# Changes to a minibinder against a Paludibaculum DinB family protein

The target, a DinB family protein from Paludibaculum (possibly a single domain of it): MTAKNTEKQAIAVILTNRLAESGEKLAALAREYPEGKFETVPAAGTRTFGDVLRHVAFWNLYLAETVRGKKADGSANELPKSQYGTKTLAIRGLTESTSDAVAALRDLNGGLDAEKAAQAQGIVEHICEHYGQLAVYARLAGVVPPASRS

The starting 74-residue minibinder: SSSSLSPSEIAARNRRLIRLLRRELREAEASGTASLFLIFFLRRELENAQEALASGTDTGMTEEAVERIVRNFW

Modelled complex:
């Protein structure tokens, strides 16, 4: 095992763990957000809470497909509301898509090159950016995010 | 997909898409502030469009979808 292969394995573990952790942190926040506000636009020109989850889930699946070497379709930008239109369904979309992306990274078995690492880091960043957005949504709705409690 | 397009119309659409993706990628890379994932997305879609042009197939991506994604990525 070369030093470069050991570094690639460590980076793969870090990124995979960050993806799983950031996805679960967002899911935990989503479980606390009021169902009655899930599909309400909180400010003009913004996504609803539910649309943000469908958007994050879509790009998690995009990562999973591209890491597996498949041609992913990026045109929709969000999971379809017809299939993921309730709080329960949107959260399932988030958790299942996070698990699929984690599985795709783990299945590389140390074959994470720089391009795939950048892709994975980009998705972790994407989840975290939307977590920040949705933490503000939660506070505006009177909910302290679970990860921010004592 | 649109099966009503002629081969020359498909090629012309793919060339327009490639030009848009190259421009957006250049701008994203030059900005220093674009998301790494947006750069990855644009590179991947450029590769897909180039493959589609070479094979004479219709990509599922549209110029409107690219512009929407770039503006609304956050």

The site comprised helical target surfaces around W59, Y62 and H126, with neighboring loops carrying R47 and K71 through N77. The binder met it mainly through helices 2 and 3. All structures, and all gains or losses in binding, were computed rather than measured. Each mutant was built from and compared with the baseline, the best design up to that point.

## Helix 2 and the C-terminus

For L36→S with E45→K, the predicted effect on binding was unfavorable. Binder L36 had only grazed target Q121 and E125, while E45 had hydrogen-bonded to target Y62. Lysine cannot accept a hydrogen bond, a possible cost, but the mutant could not be placed reliably.

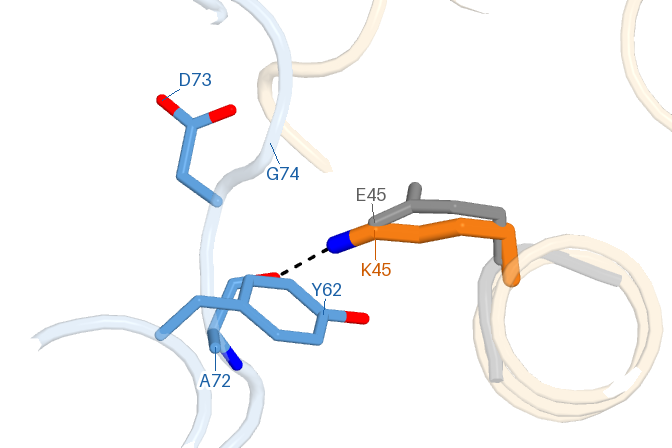
E45→K near target Y62 and G74, with the old side chain gray, the new one orange and target residues blue. In every panel, a dashed line is a polar contact in that particular model; some don't hold up in repeat predictions, and the text doesn't count them.

R44→W with F73→S also came out unfavorable in the model. Binder R44 had lain against target T66 and bonded to the K70 backbone; F73 had touched target H126 and made a backbone hydrogen bond to H55. No dependable pose emerged to separate the effects of adding bulk at one position and removing it at the other.

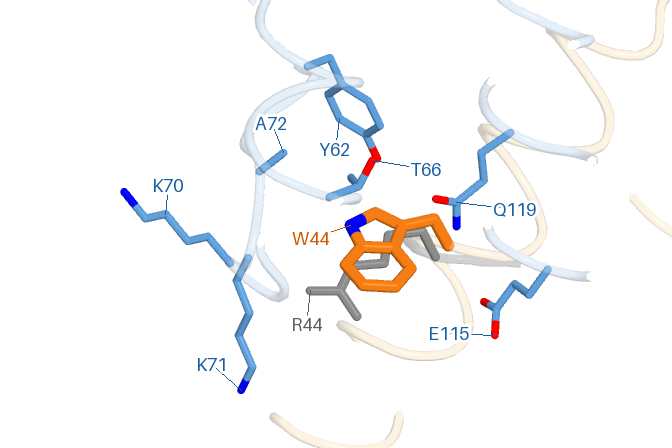
R44→W near target Y62, T66 and K70.

What F41→K with W74→H did was sharply reduce predicted binding. Binder F41 had rested on target W59 and Y62, and W74 on target E129 and Q133. A charge against aromatic rings and a smaller terminal ring were both plausible liabilities, though the pose was uncertain.

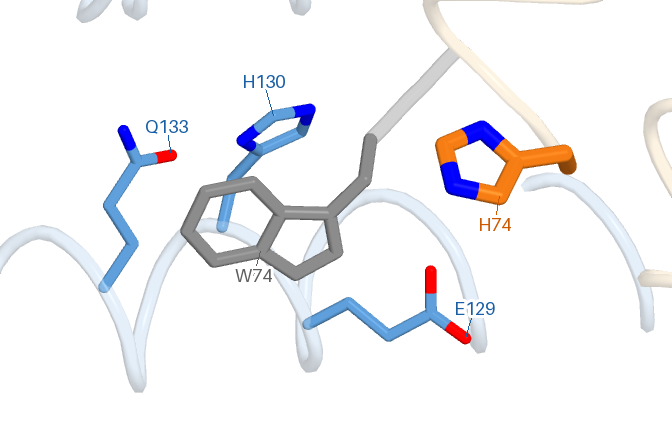
W74→H, overlaid on the earlier design's pose, beside target E129, H130 and Q133.

The binder was altered by F40→W, and its modelled grip stayed about the same. The larger ring kept target Q119 and also reached Y62 and T66. There was apparently room for it, but no clear benefit, so F40 stayed.

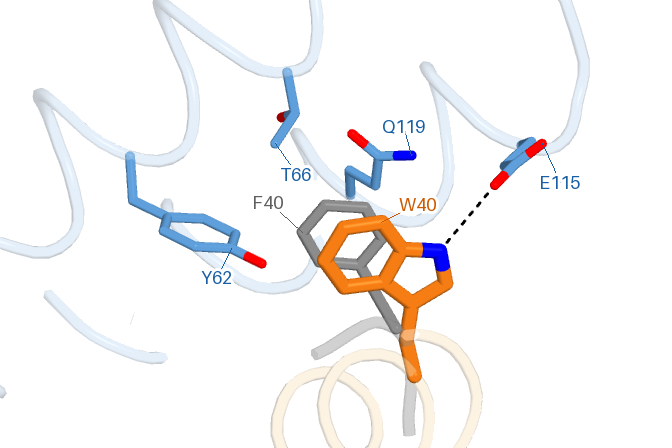
F40→W among target Y62, T66 and Q119.

For E45→Y with N48→Y, the computed effect was strongly unfavorable. Bulky rings replaced the glutamate bonded to target Y62 and the asparagine lying against target K71. They may have crowded this edge, but no convincing pose showed how.

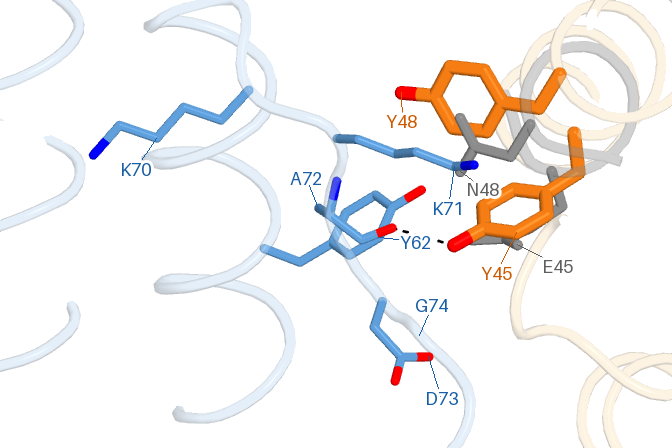
E45→Y and N48→Y near target Y62 and K71.

## Around target R47 and W59

L36→S with N72→D was favorable in the prediction. Binder S36 hydrogen-bonded to target Q121, where leucine had made little contact. D72 kept the backbone bond to target R47, and binder F73 gained contact with target W59. A polar group at the rim and an acid near arginine both made chemical sense, though their shares were unresolved. This mutant became the baseline.

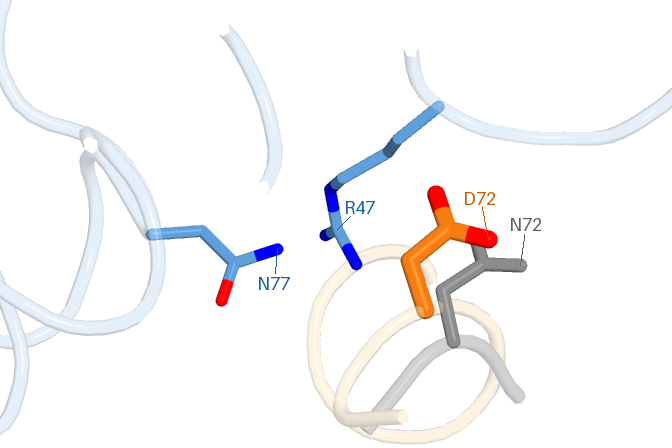
N72→D beside target R47 and N77.

F37→L boosted predicted binding greatly. Phenylalanine had touched target W59, Y62, Q119, G122 and I123; leucine kept W59 and I123 and reached H126. Binder F40 now met target Y62, F41 met G74, and E45 regained its bond to Y62, although F73 left target H126. The smaller side chain probably let helix 2 seat better. L37 was carried forward.

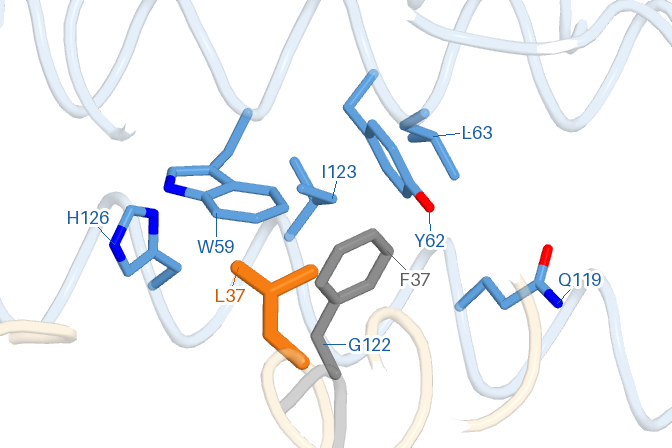
F37→L among target W59, Y62, I123 and H126.

## Target Y62 and the S75 loop

With E45→F and A65→G, the binder's modelled grip loosened greatly. Phenylalanine could not reproduce the hydrogen bond to target Y62, and glycine removed the methyl group that had touched target S75. Glycine may also have weakened helix 3, but the placement was too uncertain to tell.

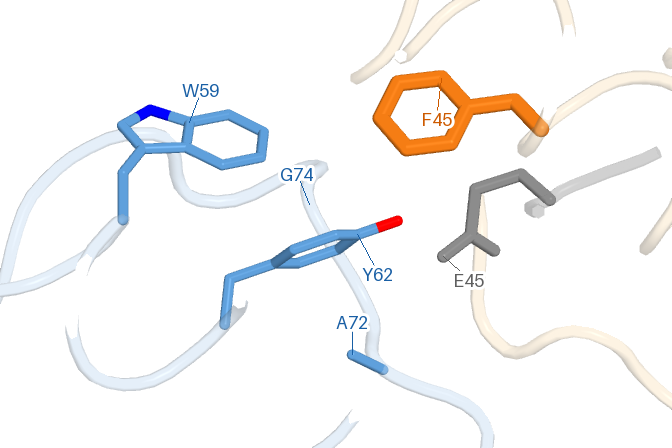
E45→F near target W59, Y62 and G74.

For F40→E with A65→L, the predicted effect was strongly unfavorable. Binder F40 had covered target Y62, L63, T66 and Q119, whereas glutamate touched only A118 and Q119. L65 still met target S75, but binder E45 lost its bond to Y62 and I69 left W59. Uncovering a largely nonpolar patch was a likely cost.

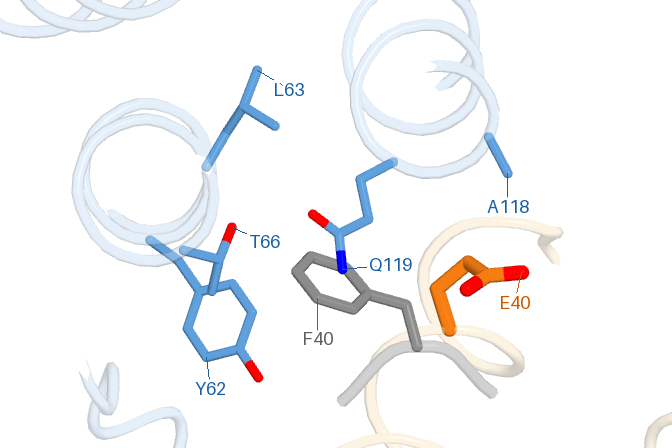
F40→E near target Y62, L63, T66 and Q119.

## The C-terminus and the central surface

W74→Y was computed to be highly unfavorable. Tryptophan had hydrogen-bonded to target E129, lain against H130 and Q133, and made backbone bonds to R47 and H55. Tyrosine merely brushed the target, and binder D72 and F73 lost their backbone bonds to target N77. The indole's size and NH group seemed to anchor the whole tail.

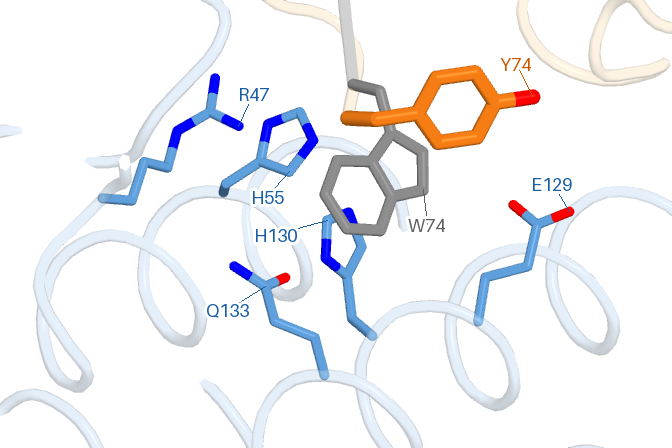
W74→Y near target R47, H55, E129 and H130.

What L37→F with I69→T did was cut predicted binding sharply. Phenylalanine returned to target Y62 and G122 and left H126, reversing a beneficial change. Binder I69 had spanned target W59, S75, A76 and N77, but the shorter threonine kept only W59, a possible further cost.

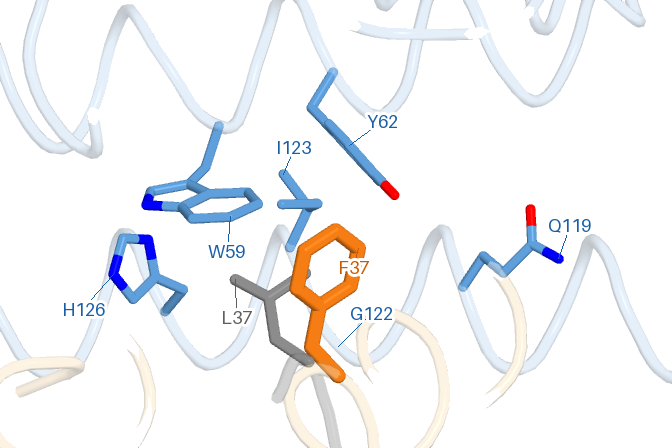
L37→F among target W59, Y62, G122 and I123.

The binder was altered by E45→R and I69→L, and its computed grip became much looser. Arginine touched target G74 instead of bonding to Y62, and leucine retained only target N77. Binder M61 and A65 both left target S75, suggesting that helix 3 fitted the loop less well.

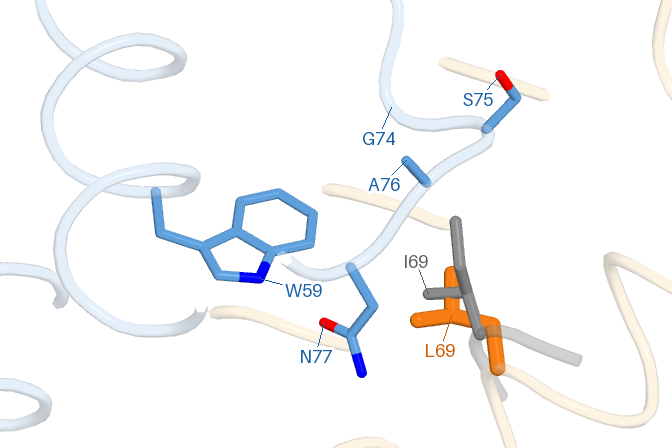
I69→L near target W59, S75 and N77.

## The K71–N77 loop and the binder's tail

For E51→D with A65→L, the predicted effect was unfavorable. Binder E51 had formed a salt bridge with target K71; aspartate, probably too short, made no lasting contact. L65 touched target S75 as alanine had, while binder M61 lost that contact, perhaps displaced by the added bulk.

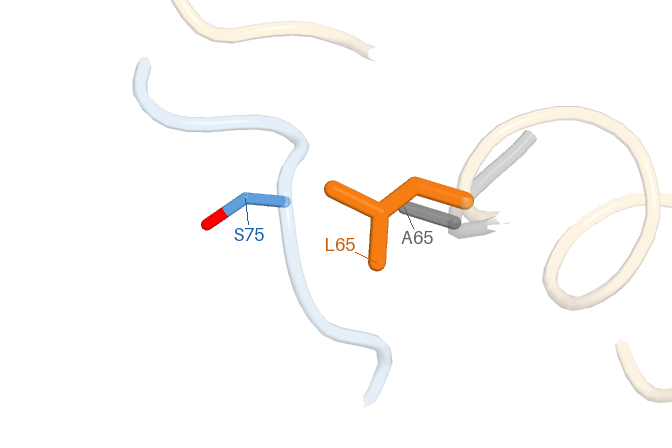
A65→L beside target S75.

F40→V with W74→H was strongly unfavorable in the model. Valine gave up target Y62, L63 and T66, touching only A118 and Q119. Histidine kept just the backbone bond to target R47. Both side chains seemed too small for their surfaces, and a new salt bridge from binder R44 to target E115 did not compensate.

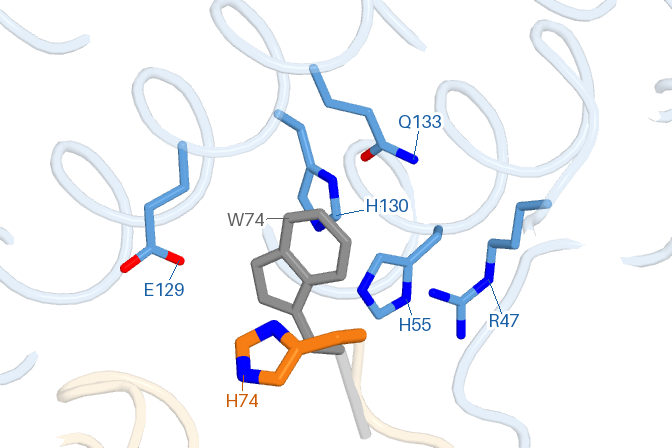
W74→H near target R47, H55, E129 and Q133.

R44→Q with F73→N raised predicted binding greatly. Glutamine kept target T66 and added Y62. F73 had touched target W59 and bonded to H55 and N77 through its backbone; asparagine gave up W59 but could offer H55 and N77 its side-chain amide. Binder D72 gained a salt bridge to target R47 and a hydrogen bond to N77. Binder F40 took over target I123 from L37, while F41 left Y62. The richer polar network may explain the gain, though neither change was tested alone. This mutant became the baseline.

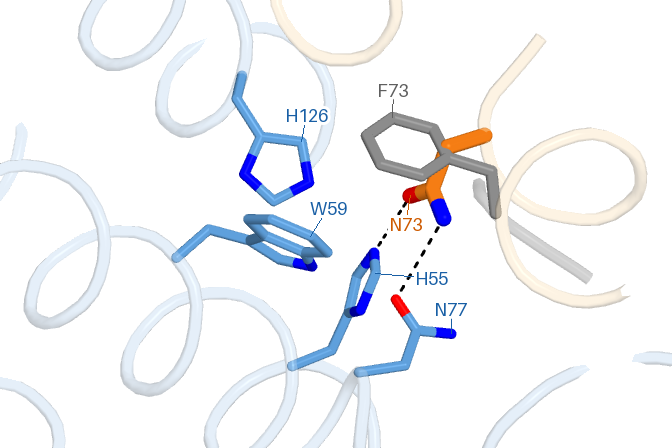
F73→N beside target H55, W59 and N77.

With F40→M and E45→P, the modelled grip loosened greatly. Binder F40 had spread across target Y62, L63, T66, Q119 and I123, and E45 had bonded to Y62. Methionine lacks a flat ring and proline tends to break helices, but no trustworthy pose distinguished these costs.

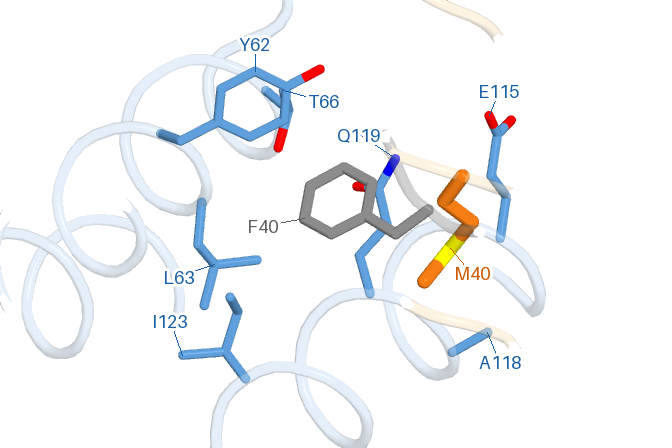
F40→M near target Y62, L63, T66 and I123.

## The interface as a whole

The best design carried L36→S, F37→L, R44→Q, N72→D and F73→N. It was predicted to bind far better than the start, through a confidently modelled interface in which binder S36 now bonded to target E125.

Its sequence: SSSSLSPSEIAARNRRLIRLLRRELREAEASGTASSLLIFFLRQELENAQEALASGTDTGMTEEAVERIVRDNW

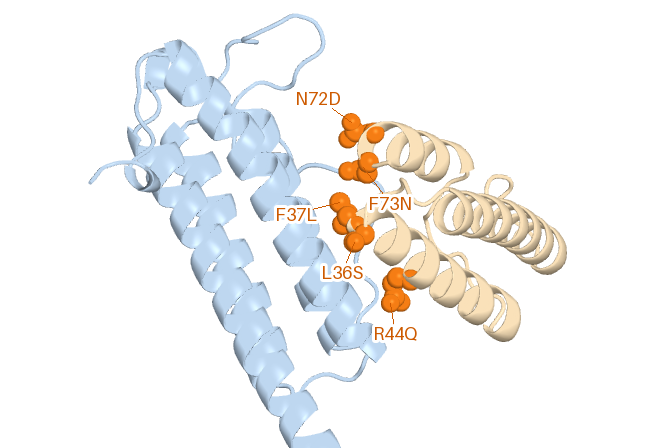
The final complex, with the target pale blue, the binder pale orange and the changed side chains as orange spheres.

The predictions favored a fitted hydrophobic center: leucine rather than phenylalanine at binder position 37, against target W59 and H126, and a large aromatic at 40, over target Y62, L63 and T66. Binder F41 and I69 completed the cover of target W59, with small A65 beside target S75. Tryptophan was preferred to tyrosine at binder position 74 in a direct comparison, although it was not among the final model's contacts.

Around that center, the predictions favored polar binder side chains: S36, Q44, E45 toward target Y62, E51 reaching target K71, D72 paired with target R47, and N73 bonding to target H55 and N77. These preferences came from paired changes and were less certain individually. The same caution applied to most of what the models suggested avoiding: replacing E45, shortening E51, removing the ring at 40, putting a charge at 41, or reshaping A65 and I69.